# A minibinder for an Acidobacteriota HPt domain-containing protein

The target was an HPt domain-containing protein from unclassified Acidobacteriota.

Target sequence: MVTERRVWQRAEALRRLGGDEELLRELCQIFLEESPKLLQKLRQAVVYGDPEAALQAAHCLKGELSYLGAGKASQIARQLQDMADDKDLSQAAEKLAFLERELANLHCAMKDSAGMLR

Starting binder: DDDDDEEAFEEAIEVLSRFRKGRLDAEEVYSRLEPQGPHADLLQLVFRAYRRLAQRRSGSGADEEAAEDR

Folding the sequences together gives this model.
Amino acid sequence: MVTERRVWQRAEALRRLGGDEELLRELCQIFLEESPKLLQKLRQAVVYGDPEAALQAAHCLKGELSYLGAGKASQIARQLQDMADDKDLSQAAEKLAFLERELANLHCAMKDSAGMLR
Amino acid sequence: DDDDDEEAFEEAIEVLSRFRKGRLDAEEVYSRLEPQGPHADLLQLVFRAYRRLAQRRSGSGADEEAAEDR
């Protein structure tokens, strides 16, 4: 079966987890539950113009997305991290909206995998 | 900075792998992963997965000595 999952590189994430399917499944489930809270922290930081809080939230999302194999979403989070590091959030709202759309796509991919793979 | 995150992640995975194989107990996992460090949110996600996985795998853990009320 050929996959073009640029949203989620599941095979790469699984390899980094030592092939542990059950661990990957639990990490994805917790990420699905917790990532809205991280996104809310990032949104509040962007809305209130708090570059330090935005930096921390974006950095955390970037790392989690990277180890779960979500390279595209991780790159978007890095761009927000760079804006926050420069203390310039003037373009952050647009980038945040893009990240939110990519996370929605990622969440769908993770939920589909949880239902289909054993 | 990216390299540092990846090293922390790989160390966390190694510790969790040892726990899954019975080479570490839960307190050792907690001590080694440093959930209060600068990567606390990232490690907290991994730590929650570890806790849930341990509960699912050790269904026999539900037989902890339940002290009846004393």

Every structure and outcome here reflects a computed prediction of the interface, not an experiment.

## Helices 1 and 3 of the binder

Step 1 put leucine in place of the binder's Asp2 and tyrosine in place of Leu53. Asp2 had formed salt bridges with the target's Lys62 and Arg78, while Leu53 lay against its Glu22 and Glu26. Predicted binding was weaker, so the starting design remained the baseline. The variant could not be placed reliably on the target. Losing the aspartate's charge may have mattered, but the two mutations were not separated.

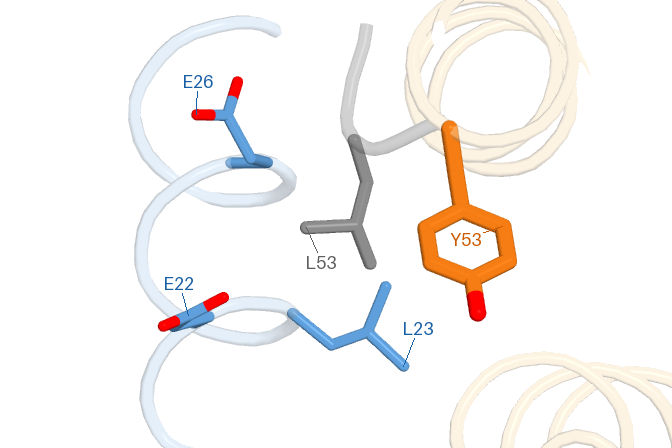
Tyrosine (orange) in place of Leu53 (gray), overlaid on the earlier pose, with the target's Glu22, Leu23 and Glu26 in blue. These views use one predicted model apiece and draw its polar contacts as dashes; the text follows the consensus of the predictions, so the two can differ.

Step 2 tried tryptophan in place of Phe9, which touched the target's Arg16 and Tyr67, and glutamate in place of Ala49, which touched its Glu26 and Leu27. The pair was predicted to diminish binding and was dropped. No dependable pose emerged. A new negative charge beside Glu26 could have been repelled, though this step alone could not assign blame.

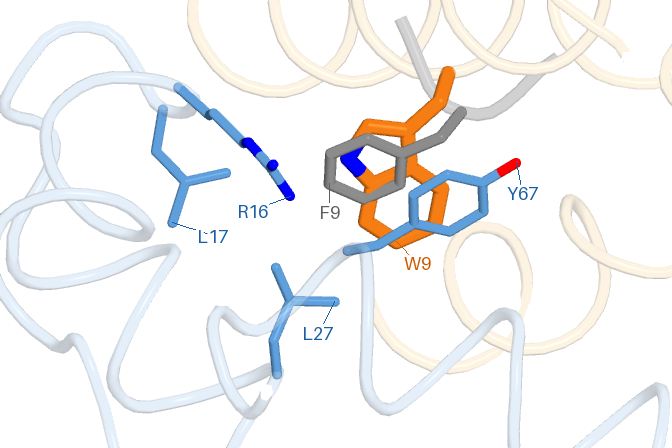
Tryptophan in place of Phe9, with the target's Arg16, Leu17, Leu27 and Tyr67.

## A loop and the hydrophobic contacts

In step 3, leucine went in place of Gln36, a loop residue with no consistent target contact. The result was expected to be a stronger binder and became the baseline. Leu36 made no lasting contact either, but the binder's Leu16 and Leu45 now reached the target's Leu23 and Leu68, respectively. Its Ser17 gained a hydrogen bond to the target's Asp20, while its Ala49 left Glu26. The effect was presumably indirect, perhaps through the seating of the helices.

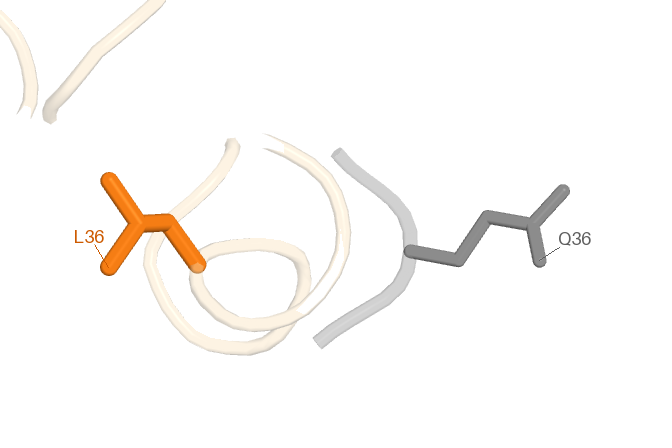
Leucine in place of Gln36, with the old binder overlaid on the new pose and no target residue near enough to draw.

Step 4 placed serine in place of Leu42, which rested on the target's Tyr67 from helix 3. Predicted binding was essentially unchanged, and the baseline kept leucine. Serine made no regular contact, suggesting that this hydrophobic touch contributed little.

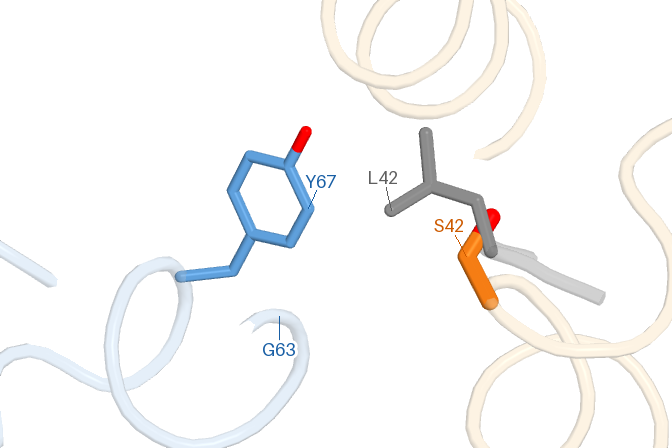
Serine in place of Leu42, with the target's Gly63 and Tyr67.

For step 5, phenylalanine stood in place of Leu16, the helix 1 neighbor of the target's Leu23. This was predicted to diminish binding and was not kept. The ring found no stable contact and the binder shifted. Helix 3 gained contacts, but helix 1 lost those from Ile13 to the target's Leu17 and from Ser17 and Arg20 to its Asp20. The ring was probably too bulky for the original fit.

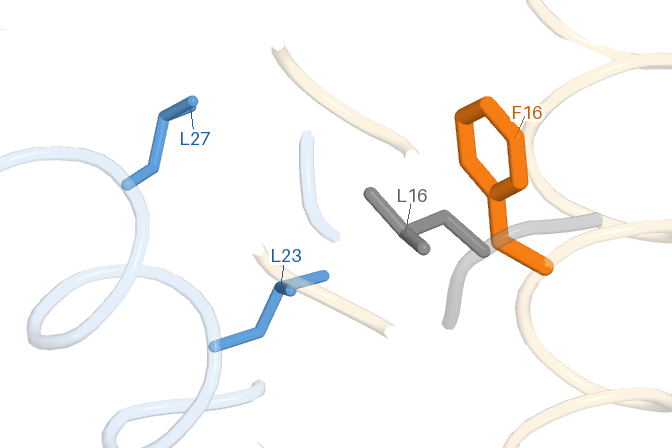
Phenylalanine in place of Leu16, with the target's Leu23 and Leu27.

## Around the target's acidic residues

Step 6 introduced tyrosine in place of Arg52, which lay along the target's Ile30 and formed a salt bridge with its Glu33. Predicted binding was much weaker, and the baseline stood. The variant had no reliable placement. Arginine offers both a hydrocarbon stem and a positive tip, and tyrosine probably could not make up for the missing charge.

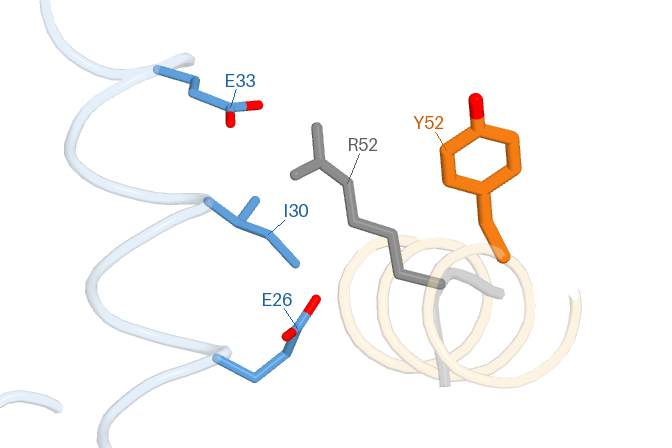
Tyrosine in place of Arg52, overlaid on the earlier pose, with the target's Glu26, Ile30 and Glu33.

Step 7 combined tyrosine in place of Arg52, the partner of the target's Ile30 and Glu33, with lysine in place of Leu42, beside its Tyr67. This design was expected to be a far weaker binder and was set aside. Its pose was uncertain too. Because Tyr52 alone had produced a large drop, little could be learned about the lysine.

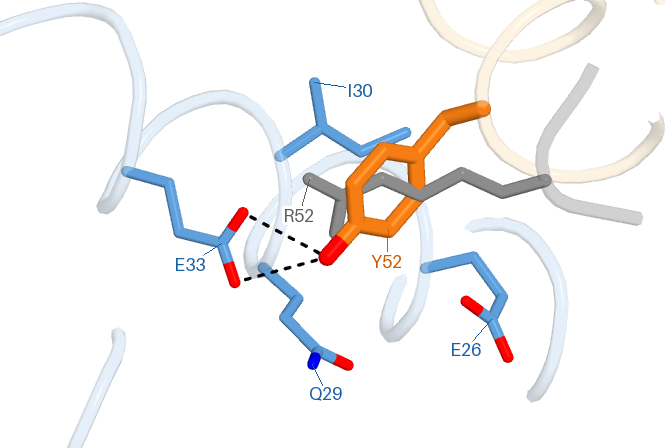
Tyrosine in place of Arg52, with the target's Glu26, Gln29, Ile30 and Glu33.

Step 8 put glutamate in place of Arg20. From helix 1, this arginine touched the target's Asp20, Glu22 and Leu23, with a salt bridge to the aspartate. The mutation was predicted to diminish binding sharply and was discarded. No trustworthy pose remained, plausibly because reversing the charge turned attraction into repulsion.

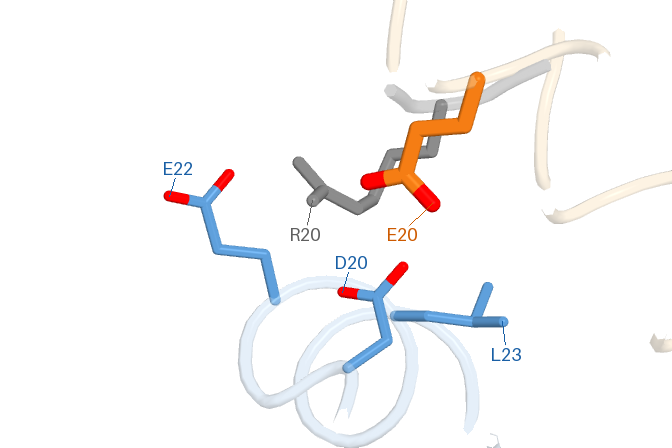
Glutamate in place of Arg20, overlaid on the earlier pose, with the target's Asp20, Glu22 and Leu23.

Step 9 brought tyrosine in place of Phe9, lysine in place of Arg20 and tyrosine in place of Leu45. Phe9 had touched the target's Tyr67, Arg20 had paired with its Asp20, and Leu45 had nestled among its Leu27, Ile30, Phe31, Glu64 and Leu68. Predicted binding was weaker, so none was retained. The complex was poorly defined. Crowding by a large, polar ring at position 45 was one possible cause among the three changes.

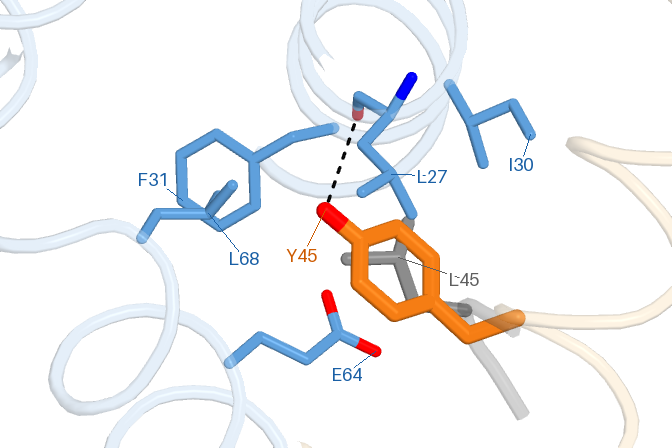
Tyrosine in place of Leu45, with the target's Leu27, Ile30, Phe31, Glu64 and Leu68.

## Near the target's Ile30 and His59

Step 10 used aspartate in place of Glu10, which had no persistent target contact, and lysine in place of Arg48, which touched the target's Ile30 and formed a salt bridge with its Glu34. Together they were predicted to boost binding, and both entered the baseline. Lys48 preserved the arginine's interactions, and Asp10 still lacked a regular partner. The contacts did not explain the gain.

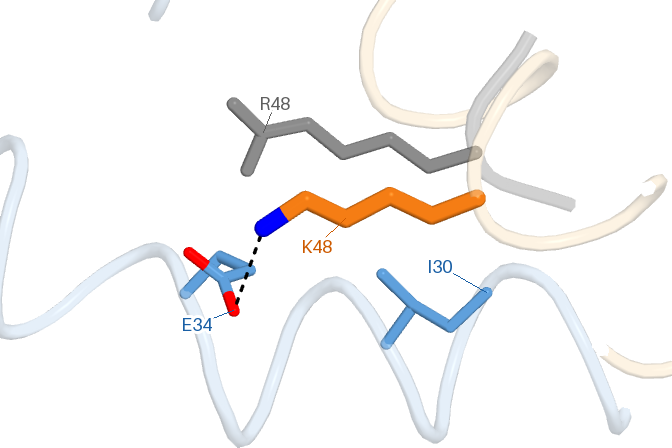
Lysine in place of Arg48, with the target's Ile30 and Glu34.

In step 11, glutamine went in place of Glu6 and proline in place of Ala49. Glu6 had touched the target's Tyr67 and shared a backbone hydrogen bond with it, while Ala49 only grazed its Leu27 and Ile30. Predicted binding was far weaker, leaving the baseline as it was. Gln6 merely brushed the target's Arg16, Pro49 met Ile30, and the binder's Ser17 lost its hydrogen bond. Proline lacks the amide hydrogen a helix needs and may have distorted helix 3, although the losses in helix 1 could also have counted.

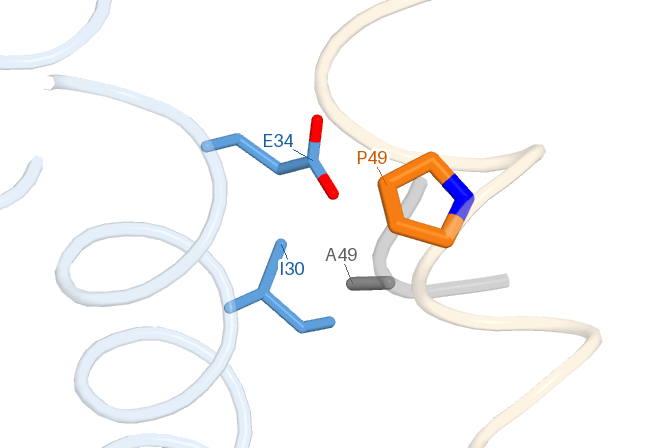
Proline in place of Ala49, with the old binder overlaid on the new pose beside the target's Ile30 and Glu34.

Step 12 had alanine in place of Leu16, arginine in place of Lys21 and arginine in place of Leu42. Leu16 had contacted the target's Leu23, Lys21 had skimmed its Asp20, and Leu42 by now lay against its His59. The variant was expected to be a much weaker binder and went no further. Yet Ala16 still touched Leu23, Arg21 remained peripheral, Arg42 hydrogen-bonded to His59, and the binder's Ala49 settled against the target's Leu27. These contacts offered no clear reason for the drop.

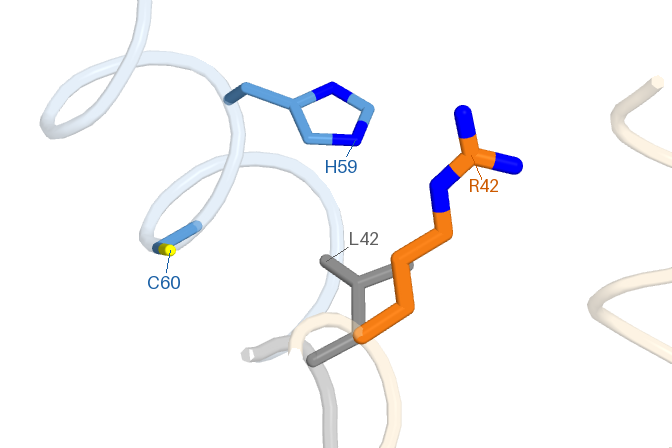
Arginine in place of Leu42, with the target's His59 and Cys60.

Step 13 set serine in place of Asp5, glutamate in place of Arg20 and glutamine in place of Arg52. Asp5 had hydrogen-bonded to the target's His59, Arg20 had formed salt bridges with its Asp20 and Glu22, and Arg52 with its Glu33. The combination was predicted to diminish binding greatly and was rejected. It yielded no credible pose. The charge reversal at position 20 might have sufficed, given step 8, so the other mutations could not be judged.

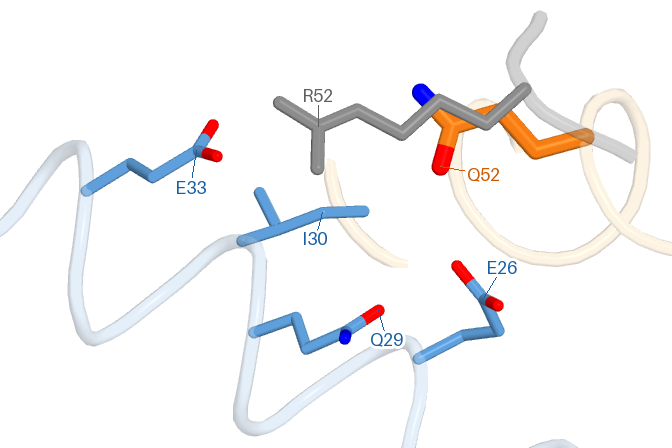
Glutamine in place of Arg52, with the target's Glu26, Gln29, Ile30 and Glu33.

## The surfaces at the target's Tyr67 and Leu23

Step 14 tested tryptophan in place of Phe9, the neighbor of the target's Tyr67, this time alone. Predicted binding was stronger, and Trp9 joined the baseline. The larger ring covered the target's Gly63 and Glu64 as well as Tyr67, probably using the room left by glycine's lack of a side chain. This cast suspicion on Glu49 in step 2, although the baseline had changed since then.

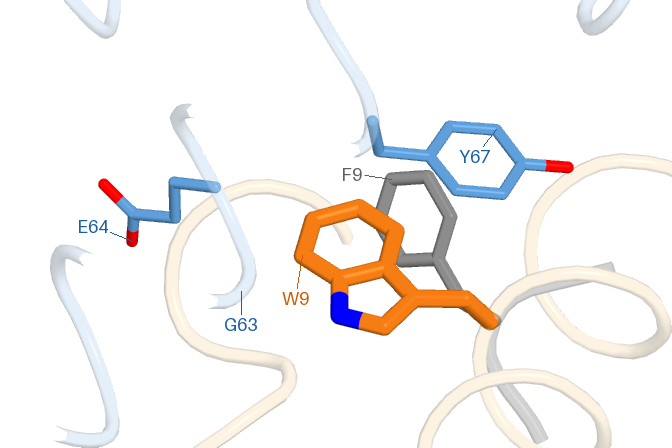
Tryptophan in place of Phe9, with the target's Gly63, Glu64 and Tyr67.

Step 15 put phenylalanine in place of Leu53, which made only glancing contact with the target's Glu26. The variant was expected to bind about as well as the baseline and was not adopted. Phe53 lay against the target's Leu23 and Glu26, and the binder's Asp5 and Arg52 gained salt bridges to Lys62 and Glu26, respectively. The binder's Arg20 lost some contact with the target's Asp20, which may have offset those gains.

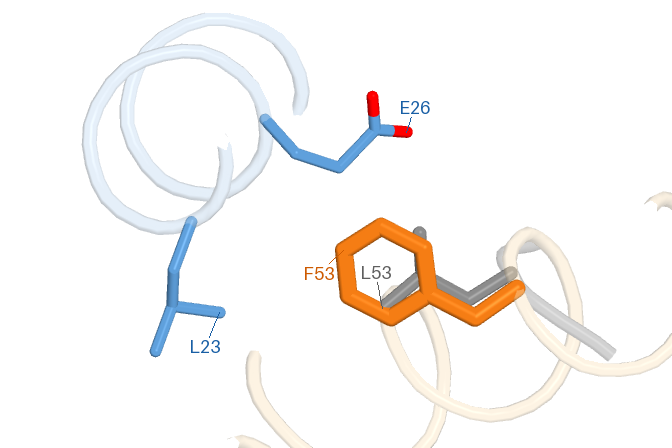
Phenylalanine in place of Leu53, with the target's Leu23 and Glu26.

Step 16 joined arginine in place of Ser17, lysine in place of Arg20 and phenylalanine in place of Leu53. Ser17 and Arg20 had both engaged the target's Asp20, by hydrogen bond and salt bridge respectively, while Leu53 grazed its Glu26. This design was expected to be a stronger binder, and all three mutations were carried forward. Arg17 hydrogen-bonded to the backbone of the target's Leu17 and lay on its Leu23. Lys20 formed salt bridges with the target's Asp20 and Glu22, and Phe53 covered its Glu22, Leu23 and Glu26. The salt bridges gained in step 15 reappeared. Since Phe53 alone had been neutral, the gain probably needed one or both helix 1 changes.

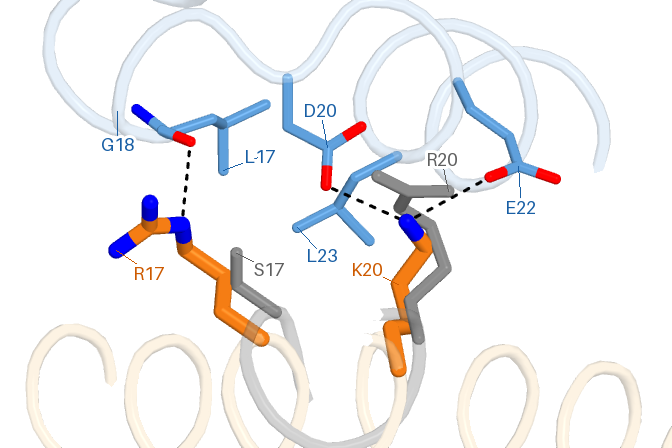
Arginine in place of Ser17 and lysine in place of Arg20, with the target's Leu17, Gly18, Asp20, Glu22 and Leu23.

## The middle of helix 3

Step 17 placed lysine in place of Leu45, which sat against the target's Ile30, Phe31 and Glu64. Predicted binding was much weaker, so leucine stayed. The binder could no longer be positioned with confidence. Despite the nearby glutamate, burying a charge in this largely nonpolar site was probably costly.

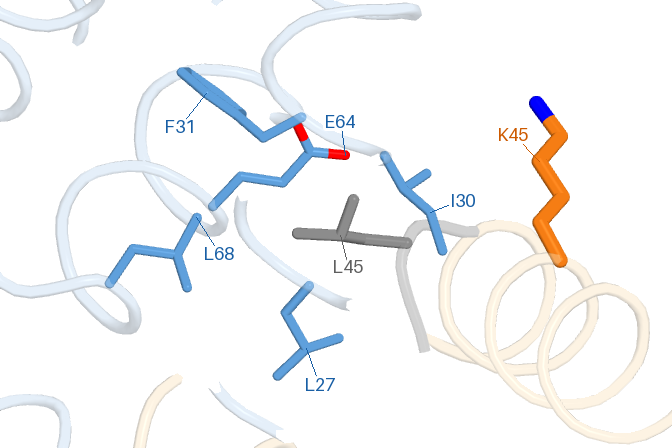
Lysine in place of Leu45, overlaid on the earlier pose, with the target's Leu27, Ile30, Phe31, Glu64 and Leu68.

Step 18 tried arginine in place of Lys20, isoleucine in place of Leu45 and leucine in place of Ala49. Lys20 had paired with the target's Asp20 and Glu22, Leu45 had met its Ile30, Phe31 and Glu64, and Ala49 lightly touched its Glu26, Leu27 and Ile30. The set was predicted to diminish binding substantially, and the baseline held. Arg20 kept the salt bridges, but Ile45 missed Phe31, and Leu49 pressed against alanine's former neighbors. The binder's Leu16, Leu42 and Phe53 each lost contact with part of the target. Extra bulk at 49 or altered branching at 45 may have disturbed the fit.

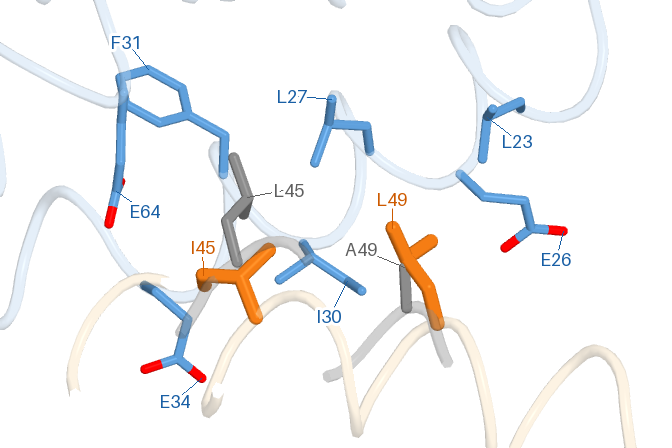
Isoleucine in place of Leu45 and leucine in place of Ala49, with target residues including Glu26, Leu27, Ile30, Phe31 and Glu64.

## What the target wants from a binder

The best design came from step 16 and carried Trp9, Asp10, Arg17, Lys20, Leu36, Lys48 and Phe53. Its interface was modelled confidently, and its predicted binding was far stronger than the starting design's.

Final binder: DDDDDEEAWDEAIEVLRRFKKGRLDAEEVYSRLEPLGPHADLLQLVFKAYRRFAQRRSGSGADEEAAEDR

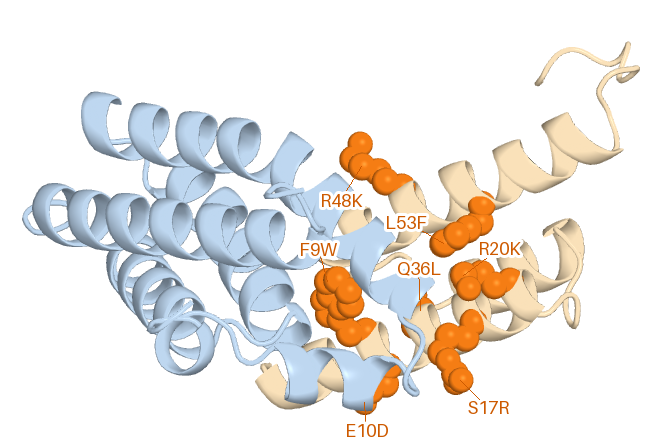
The final complex, with the target pale blue, the binder pale orange and the side chains changed from the start as orange spheres.

The predictions favored well-fitted nonpolar side chains on the binder: tryptophan at 9 over the target's Gly63, Glu64 and Tyr67, leucine at 16 against its Leu23, and leucine at 45 against its Ile30 and Phe31. Position 42 tolerated serine, and 53 accepted leucine or phenylalanine.

They also favored complementary charges, most clearly a basic residue at binder position 20 for the target's Asp20 and Glu22, and arginine at 52 for its Glu26 and Glu33. In the best design, the binder's Arg17, Lys48 and Arg56 added further contacts, while its Asp2, Asp5 and Glu6 met the target's basic Lys62 and Arg16.

The predictions argued against glutamate at binder position 20, tyrosine at 52, lysine at 45 and phenylalanine at 16. They also leaned toward keeping alanine at 49, although its replacements were only ever tried alongside other mutations.